# Editing a nanobody against an HPt domain-containing protein from Nonlabens

Target sequence: MSKNDILELEQLRESFGDDPETFVAVLEMFMQEVPMDYDDLISKMGQEDYYASGLLAHKVKSSYRMLGMEKETLLLQEIEDRAKRKENTHEIPVLFKQFQDGYEEGLKLIMRTIKHLKKKI

Starting nanobody, numbered sequentially along the chain: QVQLVESGGGLVRTGGSLRLSCAASGSISSRYILKWYRQAPGLQREWIATITSTDLPEYASSVEGRFTGSRENEETVYLYLNNLEPEDTAVYYCEVIDLDSSRRYWGQGTQVTVSS

The two are predicted to dock like this:
Amino acid sequence: MSKNDILELEQLRESFGDDPETFVAVLEMFMQEVPMDYDDLISKMGQEDYYASGLLAHKVKSSYRMLGMEKETLLLQEIEDRAKRKENTHEIPVLFKQFQDGYEEGLKLIMRTIKHLKKKI
Amino acid sequence: QVQLVESGGGLVRTGGSLRLSCAASGSISSRYILKWYRQAPGLQREWIATITSTDLPEYASSVEGRFTGSRENEETVYLYLNNLEPEDTAVYYCEVIDLDSSRRYWGQGTQVTVSS
Repeated sequence: MSKNDILELEQLRESFGDDPETFVAVLEMFMQEVPMDYDDLISKMGQEDYYASGLLAHKVKSSYRMLGMEKETLLLQEIEDRAKRKENTHEIPVLFKQFQDGYEEGLKLIMRTIKHLKKKI
Repeated sequence: QVQLVESGGGLVRTGGSLRLSCAASGSISSRYILKWYRQAPGLQREWIATITSTDLPEYASSVEGRFTGSRENEETVYLYLNNLEPEDTAVYYCEVIDLDSSRRYWGQGTQVTVSS
């Protein structure tokens, strides 16, 4: 991943129109909310509380979906489904590790995108 | 259906202050973006402030340091206008974007007039 990449904005445009101030607001809300939820998710995964982990995965998934981040959305959906149905729950830690592997780079991508958009408003 | 009403406008002398409010009648989701705009006669509508449901404000450079947005409750947001100048004379509007539905709502505006 290039450190100069920004987020593809197509999902945001489809939802909100071509509105950079709104895109900045959405991305900044992500940065305010998701790291707190991620820390909670780490805690619940460490406790092997997969019911609570599934609820947090659902919440965090909605934030990634709004940004059009499909890989992260799919991983969180897979966690949520297994937790909700209580099926193949041994796979939940593996899926979470895959999500964690990209998490920090995802945050950097979002921060670069905020900086890029603020230059244009 | 959501309706927005701006209030608190009026006539004020240069250097004065006003508090505008944007009040919602109806249900807005817990995740929203509220934006303040102003429009002076003959000019384009100008974005001046954004306040989110998580109370993270942003301001246009033209008003930063003088205007402050804050959320009062789930239904009311304020915009404090300080150190007003004649160039701040405009109709002030609020817009709410409901992030769950992607719907946008506008108010009718409130007039701010700054005399020298």

Every structure and binding effect described here is computed, and none is measured.

## Step 1: Thr50 to Ile and Arg104 to Phe

With Thr50 to Ile and Arg104 to Phe set against the starting design, our first baseline, the predicted binding advantage goes to the baseline by a wide margin.

The binder's Thr50, in CDR2, only grazes the target's Ala25. Arg104, in CDR3, hydrogen bonds to the backbone of the target's Phe16 and forms a salt bridge with its Asp19. A phenylalanine side chain can do neither, which makes that edit a natural suspect. However, the variant has no reliable pose to inspect, and this step cannot separate the two edits. Neither is kept.

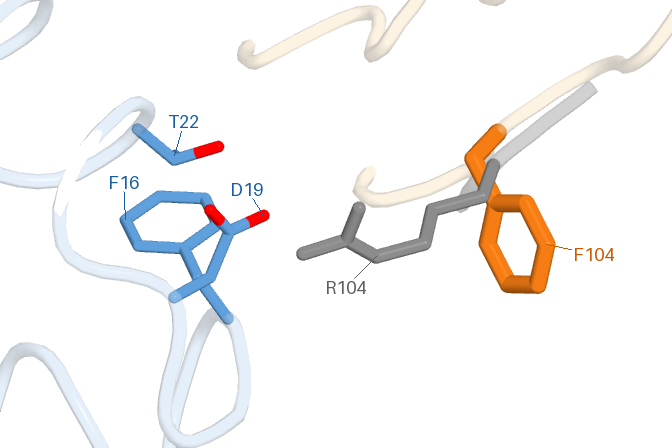
Arg104 to Phe laid onto the baseline pose, with the old side chain in gray, the new one in orange, and the target's Phe16, Asp19 and Thr22 in blue. In every panel, a dashed line is a polar contact in that particular model; some don't hold up in repeat predictions, and the text doesn't count them.

## Step 2: Leu56 to Ile

With Leu56 to Ile in place, the model suggests that the nanobody binds the target better.

Leucine at this CDR2 position rests against the target's Glu28. Isoleucine keeps that contact and adds the target's Gln32, while the binder's Thr52 settles against Ala25. The two side chains are isomers, but isoleucine branches closer to the backbone, so the gain probably reflects a better fit against the target helix. Ile56 joins the baseline.

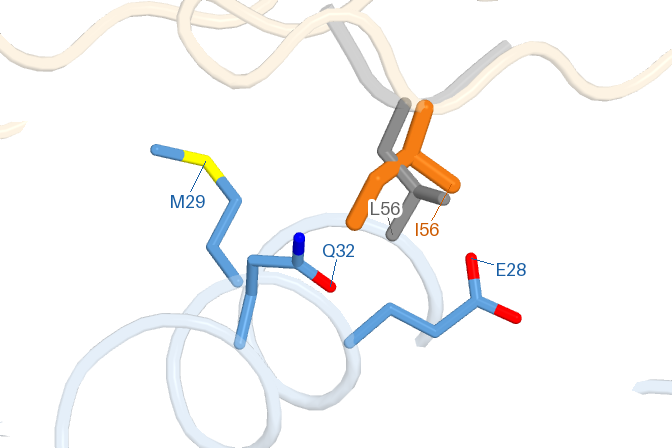
Leu56 to Ile, with the target's Glu28, Met29 and Gln32.

## Step 3: Ile33 to Thr

Ile33 to Thr is predicted to render the nanobody far less potent at binding the target.

In CDR1, Ile33 lies against the target's Thr22 and Ala25. With threonine, the complex cannot be modelled with confidence. Threonine is shorter and carries a hydroxyl, and burying a hydroxyl without a partner is costly. That may be the trouble beside the methyl group of Ala25. Ile33 stays.

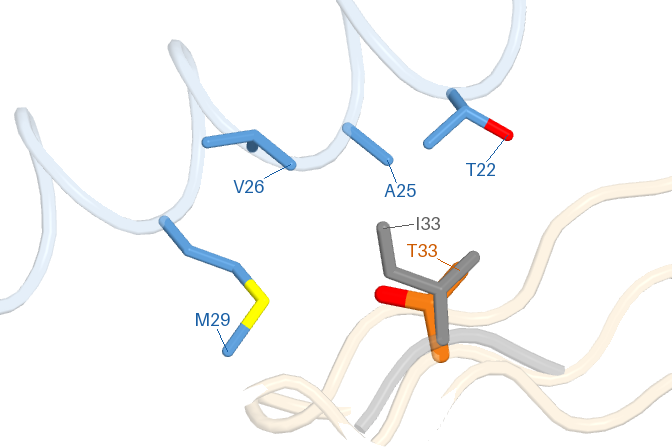
Ile33 to Thr laid onto the baseline pose, near the target's Thr22, Ala25, Val26 and Met29.

## Step 4: Ile33 to Val and Ser102 to Arg

For the variant with Ile33 to Val and Ser102 to Arg, we expect stronger binding than the baseline's.

Val33 gives up the target's Thr22 but holds on to Ala25. In CDR3, Ser102 only brushes the target's Ser15 and Phe16 in the current baseline, whereas the longer arginine lies against both and hydrogen bonds to Ser15. We cannot assign the gain to either edit alone. Still, valine has nearly the shape of threonine, which suggests that polarity, more than size, was the problem in step 3. Both edits are carried forward.

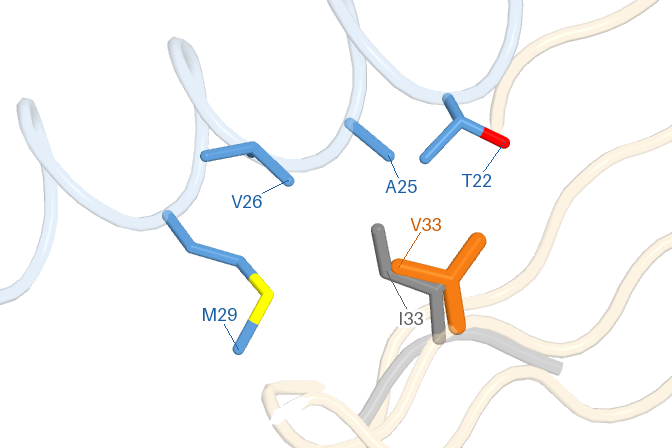
Ile33 to Val, with the target's Thr22, Ala25, Val26 and Met29.

## Step 5: Ser53 to Val

If the nanobody takes on Ser53 to Val, its predicted engagement with the target is severely impaired.

Ser53, in CDR2, makes only glancing contact with the target's Met29, and valine adds an equally faint one with Glu33. The losses appear nearby: the binder's Thr54 drops its hydrogen bond to Gln32, and Ile56 comes off Glu28. A larger side chain here may shift the loop that positions these neighbors. Ser53 stays.

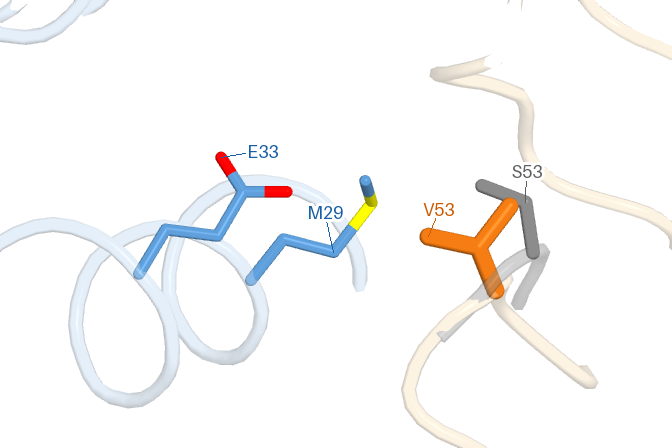
Ser53 to Val, with the target's Met29 and Glu33.

## Step 6: Arg104 to Phe

Under Arg104 to Phe alone, computed binding deteriorates sharply from the baseline.

This isolates one edit from step 1, and again no trustworthy pose emerges. Arginine's guanidinium group offers hydrogen-bond donors to the target's Phe16 backbone and a positive charge to Asp19. An aromatic ring supplies neither, so these polar contacts appear to anchor CDR3. The effect of Thr50 to Ile on its own remains unknown. Arg104 is retained.

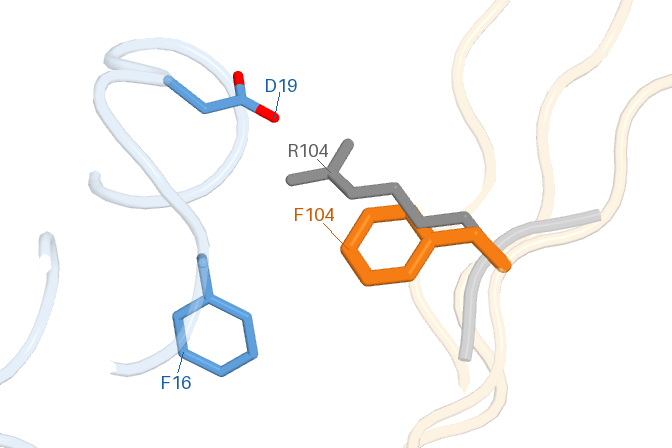
Arg104 to Phe laid onto the baseline pose, beside the target's Phe16 and Asp19.

## Step 7: Thr54 to Tyr and Ile97 to Trp

Thr54 to Tyr with Ile97 to Trp, compared with the baseline, leaves a large predicted advantage with the baseline.

In CDR2, Thr54 hydrogen bonds to the target's Gln32. Tyrosine instead lies against Met29 and Glu33 and hydrogen bonds to the latter. In CDR3, Trp97 touches Phe16 and Thr22, just as isoleucine does. Elsewhere, the binder's Ile56 loses Glu28, and Arg104 loses its hold on both the Phe16 backbone and Asp19. The added bulk plausibly displaces these contacts, though we cannot say which ring is responsible. Both edits are dropped.

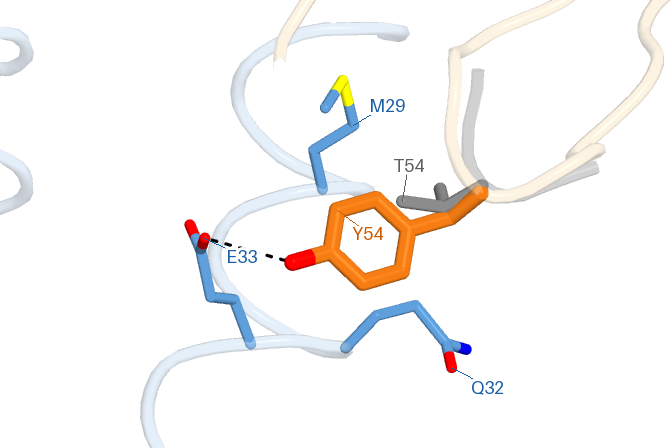
Thr54 to Tyr, with the target's Met29, Gln32 and Glu33.

## Step 8: Leu99 to Arg

With Leu99 to Arg in place, the nanobody is predicted to bind much worse.

Leu99, in CDR3, nestles against the target's Phe16, Val26 and Met29, a hydrophobic patch well suited to leucine. The arginine variant yields no dependable placement on the target. A likely reason is that its charged group would have to shed water among side chains that offer nothing in return. Leu99 stays.

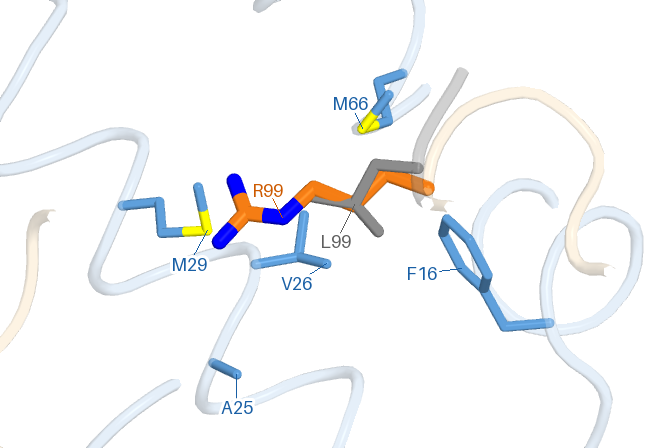
Leu99 to Arg laid onto the baseline pose, among the target's Phe16, Ala25, Val26, Met29 and Met66.

## Step 9: Ser53 to Lys

Ser53 to Lys makes the nanobody a far less potent binder in the model.

Where serine scarcely reaches the target's Met29, lysine forms a salt bridge with Glu33. Yet the binder's Ile56 loses both Glu28 and Gln32. As with valine, enlarging position 53 seems to unsettle the rest of CDR2, and an attractive new charge pair does not appear to repay that cost. The baseline is unchanged.

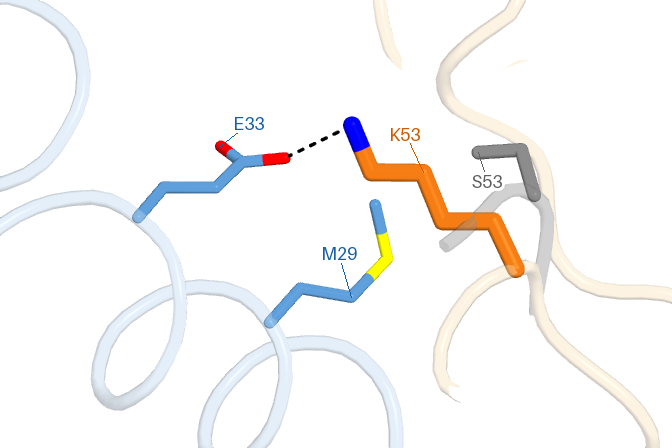
Ser53 to Lys, with the target's Met29 and Glu33.

## Step 10: Glu58 to Asn

For the Glu58 to Asn variant, we expect binding to be much stronger than the baseline's.

Glu58, in CDR2, forms a salt bridge with the target's Lys118 but also sits close to the target's Glu28, a like charge. Asparagine's neutral amide can both donate and accept hydrogen bonds, and it bonds to both residues. The binder's Lys35 also gains a salt bridge with Glu21. We infer that removing the repulsion while keeping polar partners outweighs the lost bridge to Lys118. Asn58 enters the baseline.

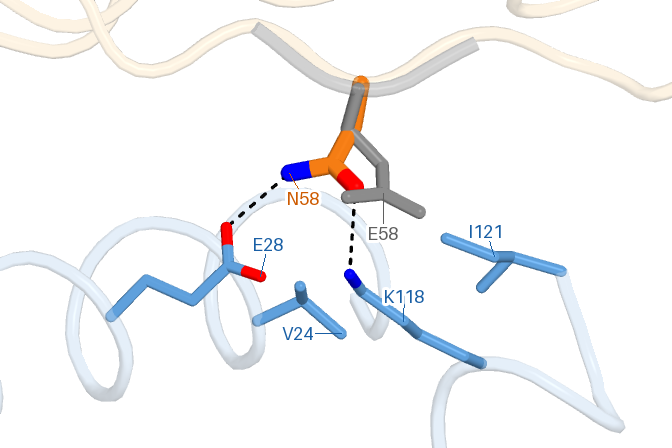
Glu58 to Asn, with the target's Val24, Glu28, Lys118 and Ile121.

## Step 11: Thr54 to Leu

If the nanobody takes on Thr54 to Leu, its modelled engagement with the target is roughly preserved.

Leucine gives up threonine's hydrogen bond to the target's Gln32 and spreads across Met29, Gln32 and Glu33. The new packing seems to offset the lost bond, so that bond alone is unlikely to explain the results of steps 5 and 7. With no clear gain, Thr54 stays.

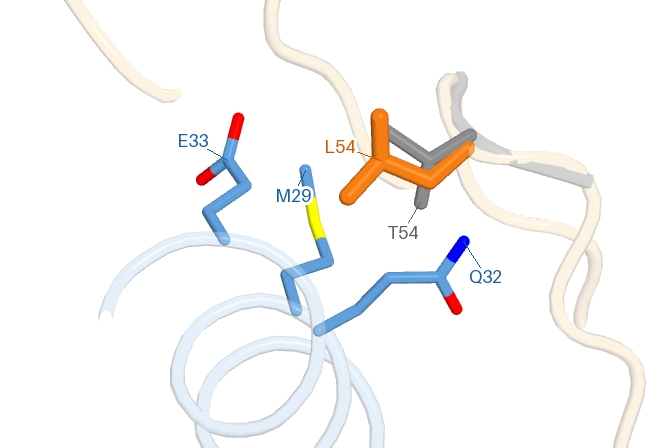
Thr54 to Leu, with the target's Met29, Gln32 and Glu33.

## Step 12: Ser53 to Thr and Ile97 to Leu

Under Ser53 to Thr and Ile97 to Leu, predicted binding falls far below the baseline's.

Thr53 merely skims the target's Met29 and Glu33, and Leu97 keeps isoleucine's contacts with Phe16 and Thr22. Around them, the interface shifts. The binder's Thr54 trades its hydrogen bond to Gln32 for packing against Met29 and Gln32, Ile56 leaves Met29, and Lys35 loses its bridge to Glu21. This fits the earlier sensitivity of position 53, but Leu97 may also contribute. Neither edit is kept.

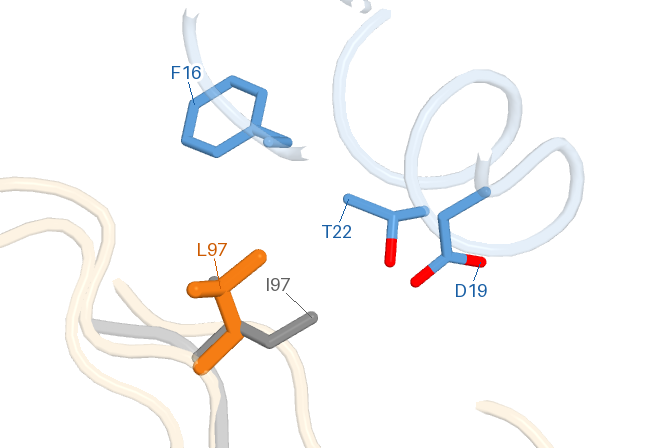
Ile97 to Leu, with the target's Phe16, Asp19 and Thr22.

## Step 13: Arg102 to Lys

Arg102 to Lys against the baseline comes out as roughly a tie in predicted binding.

In this baseline, Arg102 lies along the target's Ser15 and Phe16 without the hydrogen bond seen in step 4, and lysine does the same. Both are long and positively charged, so the guanidinium group itself seems dispensable here. Arg102 remains.

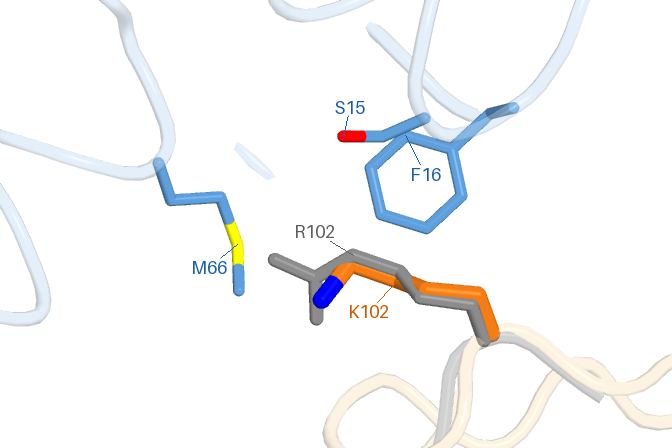
Arg102 to Lys, with the target's Ser15, Phe16 and Met66.

## Step 14: Asn58 to Met

With Asn58 to Met in place, the nanobody is expected to bind the target worse.

Methionine forfeits the hydrogen bonds to the target's Glu28 and Lys118 and leans on Glu21, Val24 and Ile121 instead. Like asparagine, it carries no charge to repel Glu28. The comparison therefore suggests that neutrality is only part of asparagine's value, and that its hydrogen bonds matter too. Asn58 stays.

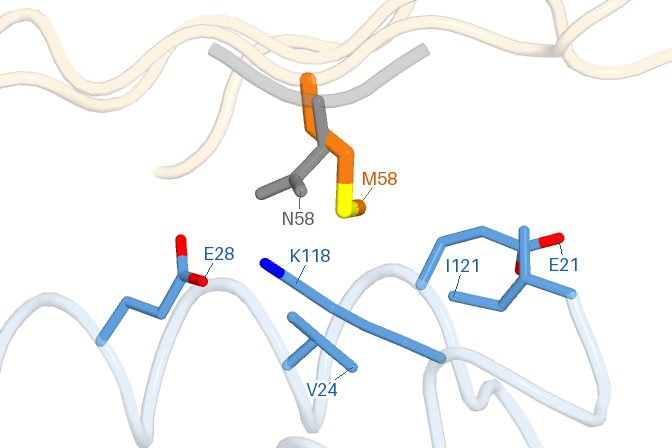
Asn58 to Met, with the target's Glu21, Val24, Glu28, Lys118 and Ile121.

## Step 15: Tyr32 to Trp

Tyr32 to Trp renders the nanobody neither clearly more nor clearly less potent in the prediction.

At this CDR1 position, either ring makes only marginal contact with the target's Met29. The binder's Thr54 picks up packing against Glu33, to no evident benefit. Position 32 probably lies too far toward the edge for the larger ring to matter. Tyr32 is retained.

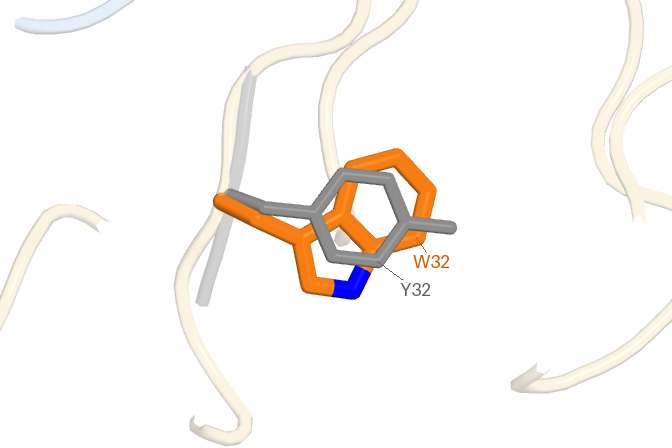
Tyr32 to Trp, with no target residue near enough to be drawn.

## Step 16: Lys35 to Asn

For the Lys35 to Asn variant, we expect far weaker binding than the baseline's.

Lys35, in CDR1, forms salt bridges with the target's Asp19 and Glu21 and hydrogen bonds to Thr22. With asparagine, the model finds no convincing pose. The amide that suits position 58 presumably lacks the reach and positive charge needed by this acidic patch. Lys35 stays.

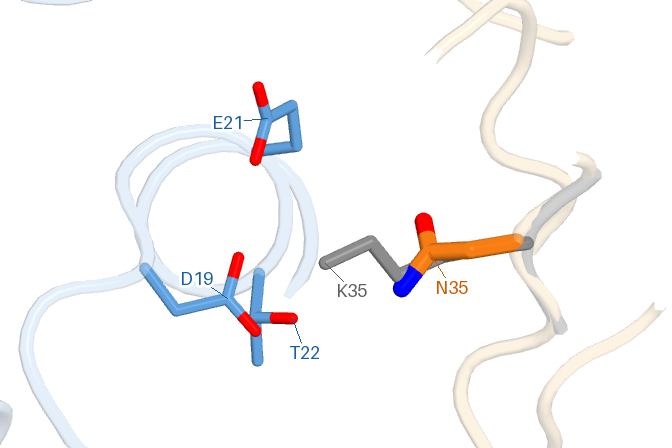
Lys35 to Asn laid onto the baseline pose, near the target's Asp19, Glu21 and Thr22.

## The final design

The best design is the baseline from step 10, carrying Ile33 to Val, Leu56 to Ile, Glu58 to Asn and Ser102 to Arg. It is predicted to bind far better than the starting nanobody, and its interface is modelled with confidence.

Final sequence: QVQLVESGGGLVRTGGSLRLSCAASGSISSRYVLKWYRQAPGLQREWIATITSTDIPNYASSVEGRFTGSRENEETVYLYLNNLEPEDTAVYYCEVIDLDSRRRYWGQGTQVTVSS

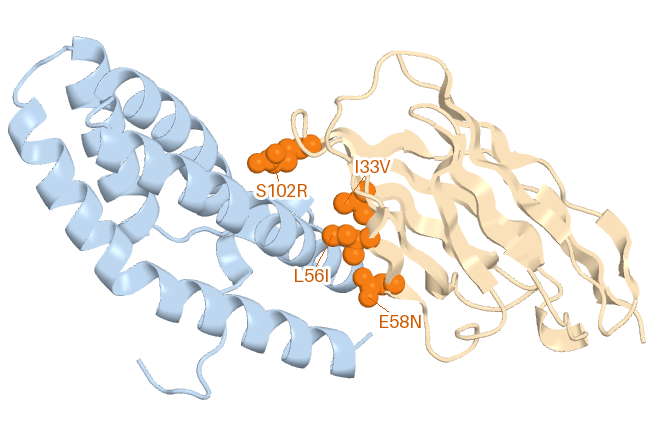
The whole final complex, with the target in pale blue, the binder in pale orange, and the side chains that differ from the start as orange spheres.

## What this target wants from a binder

The predictions favor positive charge facing the target's acidic patch: the binder's Lys35 for Asp19 and Glu21, and Arg104 for Asp19 and the Phe16 backbone. Between the target's Glu28 and Lys118, they favor a neutral hydrogen-bonding side chain, Asn58, over an acidic or hydrophobic one.

They also favor aliphatic packing: the binder's Val33 on Ala25, Leu99 on Phe16, Val26 and Met29, and Ile56 along Glu28, Met29 and Gln32. Ile97, on Phe16 and Thr22, is worth keeping, although its replacements were tested only alongside other edits. There is more freedom at binder positions 32 (Tyr or Trp), 54 (Thr or Leu) and 102 (Arg or Lys).

The predictions argue against removing the charge at binder positions 35 or 104, placing polar or charged groups at 33 or 99, and enlarging Ser53, which hardly meets the target but appears to keep its CDR2 neighbors in place.